# A minibinder on the sheet edge and helical flank of TlyA

The binder covered a largely hydrophobic surface of TlyA, the 16S/23S rRNA (cytidine-2'-O)-methyltransferase of bacterium 1XD42-8: the edge of a β-sheet, one face of that sheet and an adjoining helix. All structures and binding effects described here were computed, and none was measured at the bench.

Target sequence: MAFISLEKVLPAAKSLLSDQGEIVALIKPQFEAGRDKVGKKGVVKDPKVHQEVILKVLQCCRDLQLFPLQLSYSPIKGPEGNIEYLVYLTNATGVLQNEVDEQTVAEIVGEAHTSL

Starting binder, 76 residues: MSKSKFLYLIDKKGNIKQVELSAKNPKDALKKMLEFFKKVGEGEIIVIVIKDKPIDADSPEYKKLEELAEEIVKNN

In silico complex, binder last:
């Protein structure tokens, strides 16, 4: 079963942006974590794995000069109960650096796992 | 005054849906998009491209949107 990685998708998505364009990408840990870290029912429950996945995706975004403005958790879990996240990205130059740093990621992941 | 945004939601099957939202700023846009997800139960969206103007179906830009959808399907 193939999982869609944002690393494969974001270059094409970037090509659609005008100056100061915006993208929201859905970070699905079950798609990003690699098969060995996905639980028996296709659920990734470990908050540490969620943080690792998000940080990897954020670095991929920055490498493409897509800058994270905001990270949120989705209020709706995926079909198997996975907690999912949204990252708001821009290609605008002069964007505030480190808007979504490791501490922010830990806080959002923690809030998602407490609230959902 | 709120500004209209045109969202192109692309799911894992390559379907493209256009949604128009009125939002004051990026945080407001994200909040309204999350409310939209609750209403339609969208667990399958992969990426959303946000535009200040609608993309004409006959434009080269729309062909790029279709190419993005094809890339999503190809990597599925």
């Amino acid at each position: 079963m193939a999982f869609i990685s944002l690393e494969k998708v974001l270059p094409a998505a970037k090509s659609l942006l005008s100056d100061q364009g915006e993208i929201v990408a859905l970070i699905k840990p079950q798609f990003e974590a690699g098969r060995d870290k996905v639980g028996k029912k296709g659920v990734v429950k470990d908050p540490k794995v969620h943080q690792e996945v998000i940080l990897k995706v954020l670095q991929c975004c920055r490498d493409l000069q897509l800058f994270p403005l905001q990270l949120s958790y989705s209020p709706i879990k995926g079909p198997e109960g996975n907690i999912e996240y949204l990252v708001y990205l821009t290609n605008a130059t002069g964007v505030l650096q480190n808007e979504v740093d490791e501490q922010t990621v830990a806080e959002i992941v923690g809030e998602a796992h407490t609230s959902l | 005054m709120s500004k209209s945004k045109f969202l192109y939601l692309i799911d894992k099957k390559g379907n493209i849906k256009q949604v128009e939202l009125s939002a004051k700023n990026p945080k407001d846009a994200l909040k309204k998009m999350l409310e939209f997800f609750k209403k339609v139960g969208e667990g399958e969206i992969i990426v959303i491209v946000i535009k200040d103007k609608p993309i004409d179906a006959d434009s080269p830009e729309y062909k790029k949107l279709e190419e993005l959808a094809e890339e999503i399907v190809k990597n599925n």

The binder's third strand paired with the target's edge strand through backbone hydrogen bonds to Glu22, Val24 and Leu26. Binder helix 1 lay across the sheet near target Leu86 and Tyr88, and helix 2 ran along target Val9, Ala12 and Leu16. All mutations were in the binder, and each candidate was compared with the baseline, the best design up to that point.

## The strand junction and the rim

The first candidate combined I45A and E61Q. Loop residue Ile45 had packed against target Leu26, with a backbone hydrogen bond to Lys28, while Glu61 in helix 2 grazed target Leu16. The predicted verdict was an impaired binder. Gln61 still grazed Leu16, but Ala45 scarcely reached either partner, making lost hydrophobic cover the likelier cause.

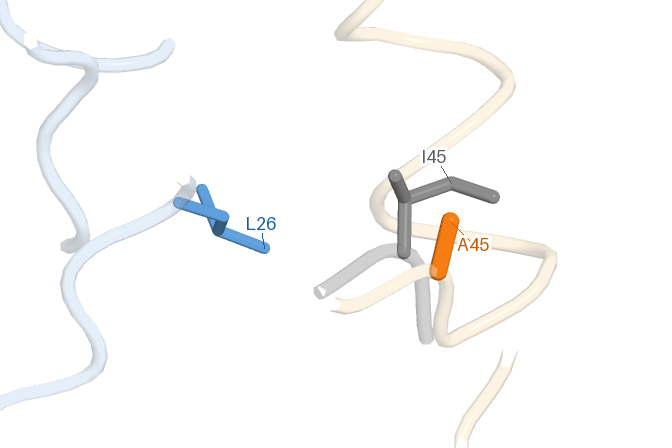
I45A beside target Leu26, with the old side chain gray, the new one orange and target residues blue. Here and below, any dashes link polar atoms that lie close in one sampled model; the text follows the consensus of the predictions, so the two can differ.

P26M replaced a helix 1 proline that rested on target Tyr88. With it in place, modelled binding was about the same as the baseline's. Met26 found no lasting partner, and binder Leu30 and Ile50 lost packing on target Leu86 and Tyr88, respectively. The proline appeared dispensable.

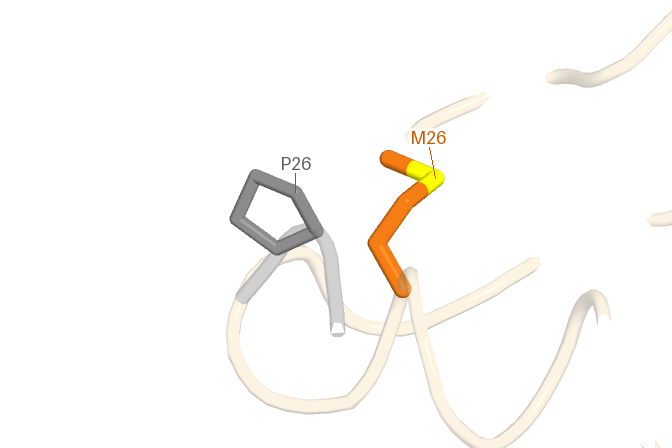
P26M, with the old binder overlaid on the new pose and no target residue near enough to draw.

E44S and E71P changed a loop glutamate that brushed target Lys28 and Pro79 and a helix 2 glutamate that brushed target Lys8. The models suggested much worse binding. Ser44 lost touch with the target and Pro71 grazed Ile4, although binder Val47 gained packing on target Val9. Proline lacks the amide hydrogen a helix needs and may have distorted helix 2, but neither mutation was tested alone.

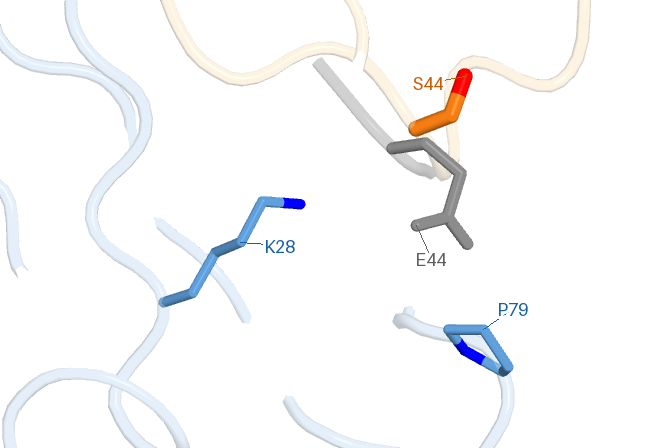
E44S with target Lys28 and Pro79.

I48W altered a third-strand residue that packed on target Val24 and shared backbone hydrogen bonding with it. Carrying it, the binder was expected to attach far less firmly. Trp48 kept both interactions and reached Leu86, but binder Lys38, Ile45 and Ile46 lost packing on target Pro75, Leu26 and Lys28, respectively. The indole probably fitted poorly where a compact, β-branched residue had sat.

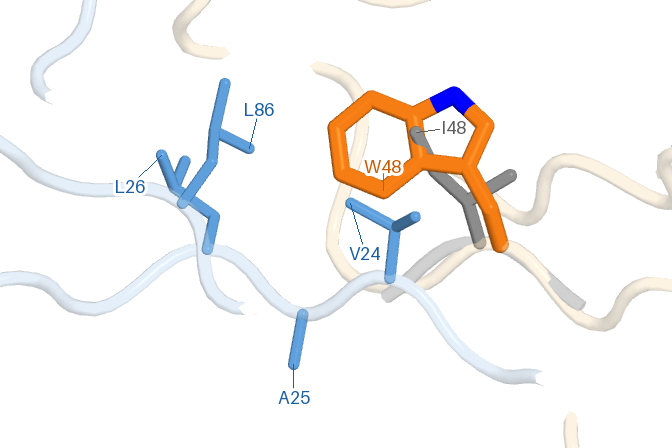
I48W among target Val24, Ala25, Leu26 and Leu86.

K5Y replaced a first-strand lysine in light contact with target Glu22. Affinity was estimated to be far below the baseline's. Tyr5 made no stable contact, and helix 1 rearranged its packing over target Val24, Gln70 and Tyr88. Losing a positive charge near the glutamate may have contributed, as may that rearrangement.

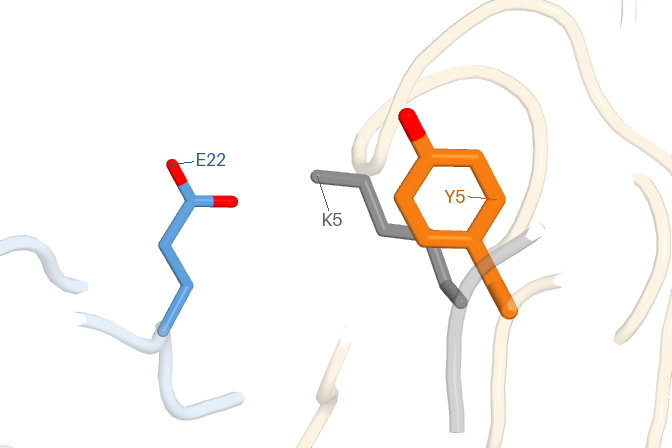
K5Y near target Glu22.

S22E and E44D came next. Binder Ser22, in the second strand, had no regular target partner, and Glu44 lay at the fringe of target Lys28 and Pro79. The computed change in binding was an increase, and the pair entered the baseline. Neither new residue held on to the target, while binder Glu42 came near the like-charged target Glu84. These contacts did not explain the gain.

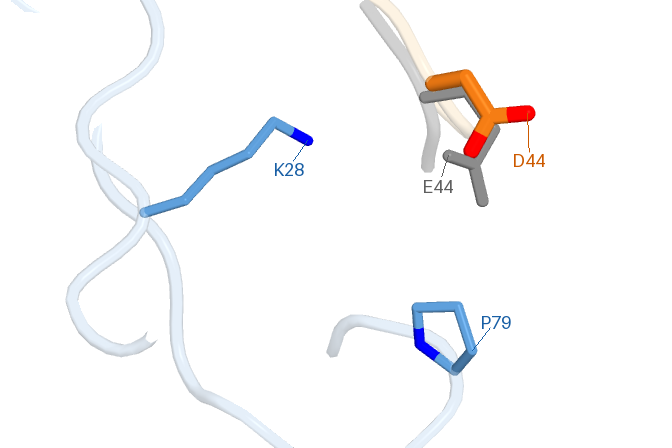
E44D with target Lys28 and Pro79.

## The sheet face and the paired strand

L30A was paired with E61I. Leu30 in helix 1 had covered target Gln70, Leu86 and Tyr88, whereas Glu61 only skimmed target Leu16. The prediction was a poorer binder. Ala30 retained only Tyr88, binder Lys27 came off target Gln70, and Ile61 still skimmed Leu16. The truncated leucine probably left the sheet underpacked.

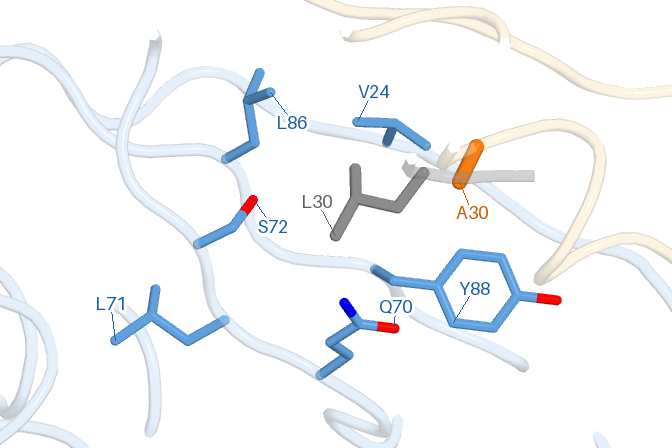
L30A with target Val24, Gln70, Leu86 and Tyr88 among its neighbours.

E42N accompanied I50W. Loop residue Glu42 had packed on target Leu26 and hydrogen-bonded to Ser74, close to Glu84. Third-strand Ile50 had paired with target Glu22 and packed on it and Tyr88. Predicted binding was much weaker than the baseline's. Asn42 kept the packing and hydrogen bond without the charge repulsion. Trp50 added target Val24, but binder Lys27 and Ala29 left target Gln70 and Tyr88. The bulky ring may have displaced helix 1, though its effect was not isolated.

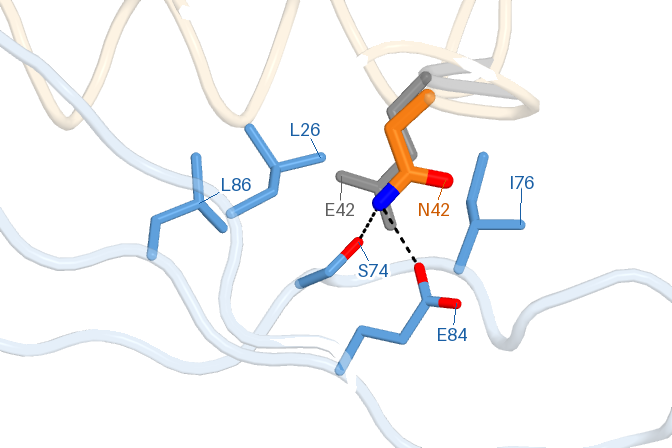
E42N with target Leu26, Ser74, Ile76, Glu84 and Leu86.

L34K and V47I fell on opposite sides of the paired strand. Leu34 in helix 1 had packed on target Pro75 and Leu86, while Val47 in the third strand only brushed target Ala13 and the edge strand. In the models this binder plausibly bound better, and both mutations were carried forward. Lys34 preserved the packing and added a hydrogen bond to target Ser72. Ile47, a methylene larger than valine, packed against target Val9, Ile23 and Ala25. Either the polar contact or the fuller pocket could have helped.

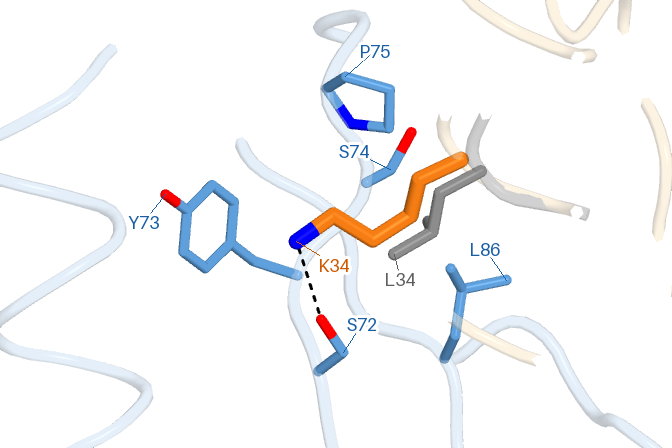
L34K with target Ser72, Tyr73, Ser74, Pro75 and Leu86.

I46V shortened a third-strand residue that bonded to the backbone of target Leu26 and leaned on Lys28. The variant was expected to attach with about equal firmness and was not kept. Val46 gave up the Lys28 packing but preserved the backbone bond, which probably mattered more.

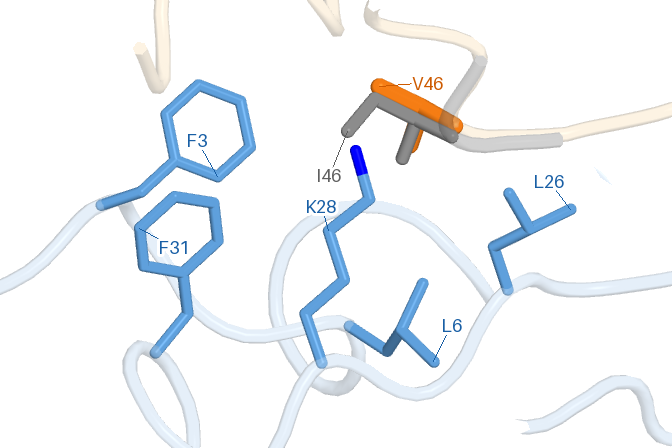
I46V with target Phe3, Leu6, Leu26, Lys28 and Phe31.

M33I changed a helix 1 methionine that packed on target Val24. Estimated affinity exceeded the baseline's, and this candidate became the new baseline. Ile33 only grazed Val24, so added contact was not the explanation. A less flexible side chain may have steadied the binder's own core.

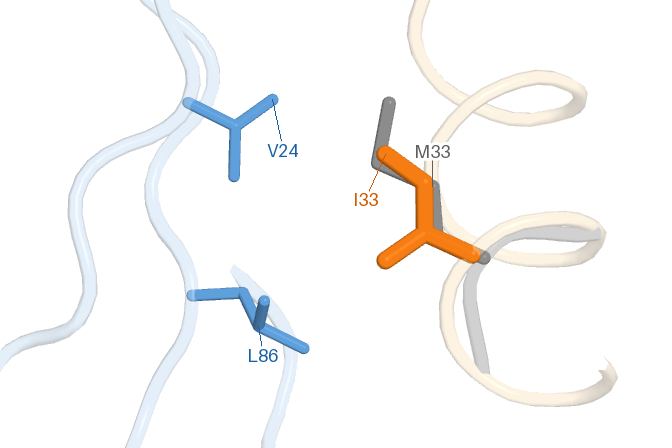
M33I with target Val24 and Leu86.

F36Y added a hydroxyl to a helix 1 residue with no consistent target contact. No appreciable change in binding was computed. Tyr36 also stayed clear of the target, which probably explained the tolerance, and binder Leu30 took over from Phe37 on target Leu86.

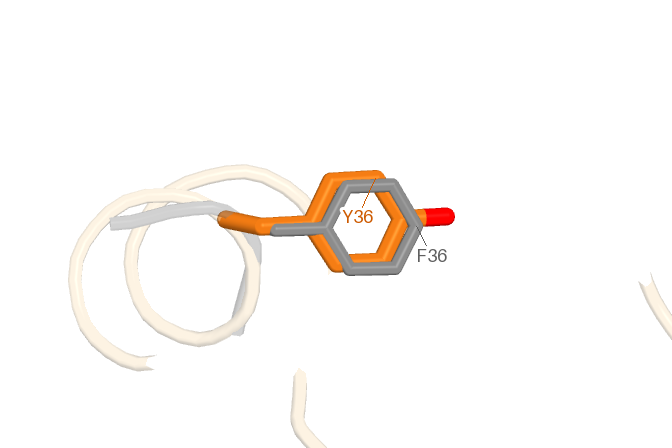
F36Y, with no target residue near enough to draw.

## The two helices and the strand between them

E71K reversed a helix 2 charge that lightly touched target Lys8, Val9 and Ala12. The predicted verdict was an equivalent binder. Lys71 merely brushed Lys8 and Ala12, suggesting that charge mattered little this far out.

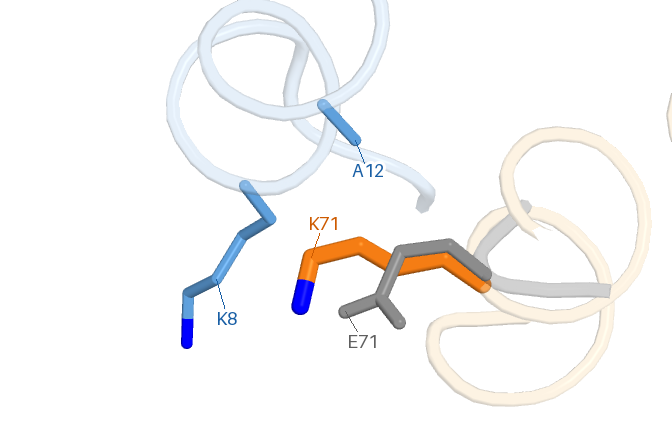
E71K near target Lys8 and Ala12.

F37T came with K64W. Phe37 in helix 1 had covered target Leu26, Pro75 and Leu86, and Lys64 in helix 2 lay on target Leu16. With both in place, modelled binding was far weaker. Trp64 stayed on Leu16, but Thr37 only skimmed Pro75 and Ile76. Target Lys28 lost its salt bridge to binder Glu42 and its hydrogen bond to the Ile45 backbone. Removing the aromatic ring probably loosened this corner, although the tryptophan could have contributed.

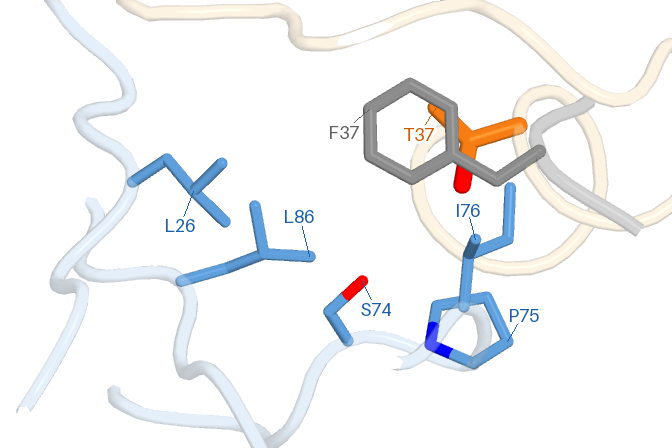
F37T with target Leu26, Ser74, Pro75, Ile76 and Leu86.

K64M alone replaced the lysine lying on target Leu16. The models suggested much the same binding. Met64 packed on Ser15 as well as Leu16, and binder Leu30 again replaced Phe37 on target Leu86. Lysine's aliphatic stem apparently already supplied enough cover.

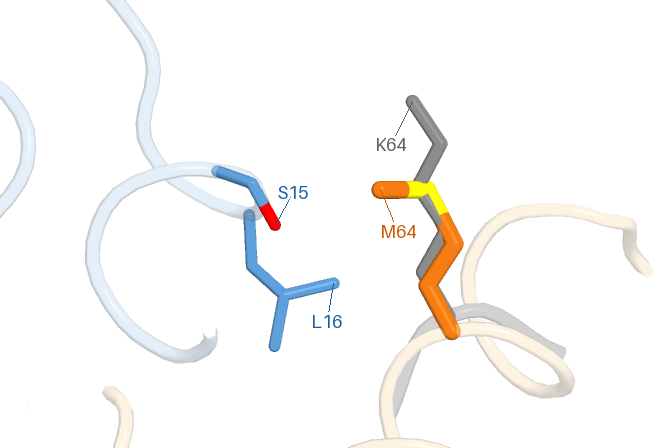
K64M against target Ser15 and Leu16.

K64M was then combined with K27L, replacing the lysines on target Leu16 and, from helix 1, target Gln70. The binder was expected to hold about as firmly as the baseline. Both replacements kept those partners, and binder Lys34 gained a hydrogen bond to the target's Tyr73 backbone. Neither position seemed to need its charge.

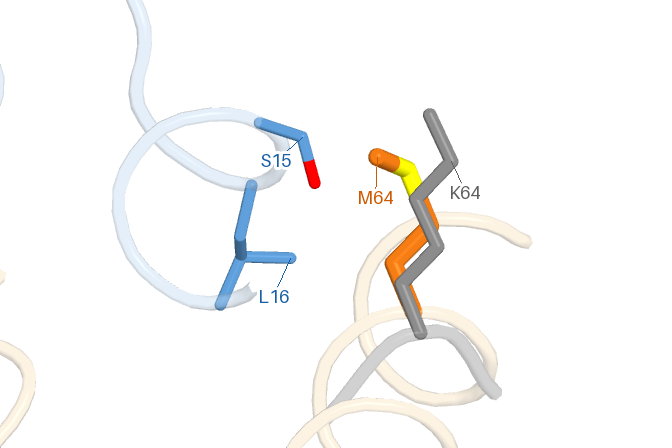
K64M, in the double mutant, with target Ser15 and Leu16.

I48L and L65A changed the strand residue paired with and packed on target Val24 and a helix 2 leucine that grazed target Leu16. Affinity was estimated to be much lower. Leu48 kept its contacts and Ala65 packed on Leu16, but binder Ile45 lost its hydrogen bond to target Lys28, and Ile46 its packing there. As with I48W, losing β-branching may have unsettled the strand. Alternatively, Ala65 may have hollowed the binder's core.

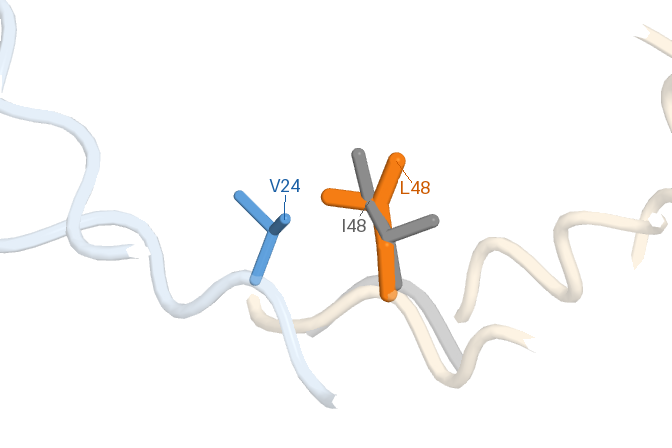
I48L against target Val24.

E61L and E71D changed helix 2 glutamates that lightly touched target Leu16 and the Lys8–Ala12 stretch, respectively. Computed binding was essentially unchanged. Leu61 packed on Leu16, Asp71 lost touch with the target, and binder Leu30 displaced Phe37 from target Leu86. Both positions looked peripheral, though opposing effects could have cancelled.

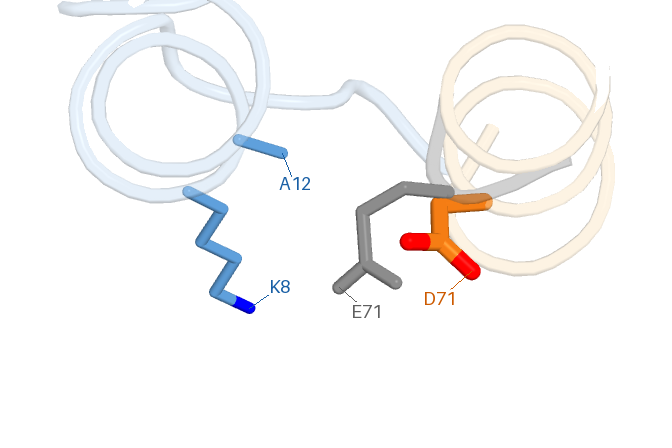
E71D near target Lys8 and Ala12.

## The whole interface

The best design was the M33I candidate, which also carried S22E, L34K, E44D and V47I. It was predicted to bind far better than the starting binder, with a confidently modelled interface.

Final binder: MSKSKFLYLIDKKGNIKQVELEAKNPKDALKKIKEFFKKVGEGDIIIIVIKDKPIDADSPEYKKLEELAEEIVKNN

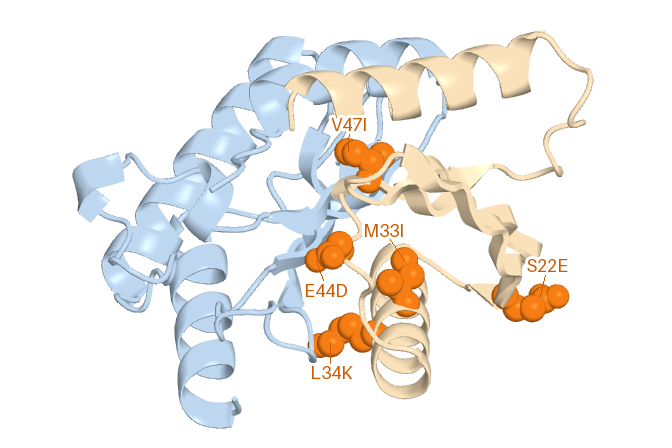
The final complex, with the target pale blue, the binder pale orange and side chains that differ from the start as orange spheres.

The predictions favored a binder that extended the target's sheet, with positions 46, 48 and 50 hydrogen-bonded to the backbone of target Leu26, Val24 and Glu22. Compact, β-branched side chains suited this strand: isoleucine or valine at 46, and isoleucine at 47, 48 and 50. On the sheet face, they favored substantial hydrophobic cover from binder Leu30, Phe37 and Ile45, with isoleucine preferred to methionine at 33. Binder Lys34 combined packing with a hydrogen bond to target Ser72, and Lys5 ended in a salt bridge with target Glu22.

Binder Leu68 and Ile72 covered the target's helix throughout the starting and final models but were never varied. Extra hydrophobicity at binder positions 27, 61 and 64 brought no predicted gain. The models argued against tryptophan at 48 and tyrosine at 5. Less certainly, because these came in pairs, they also argued against tryptophan at 50, leucine at 48, proline in helix 2 and small residues at 30, 37 or 45.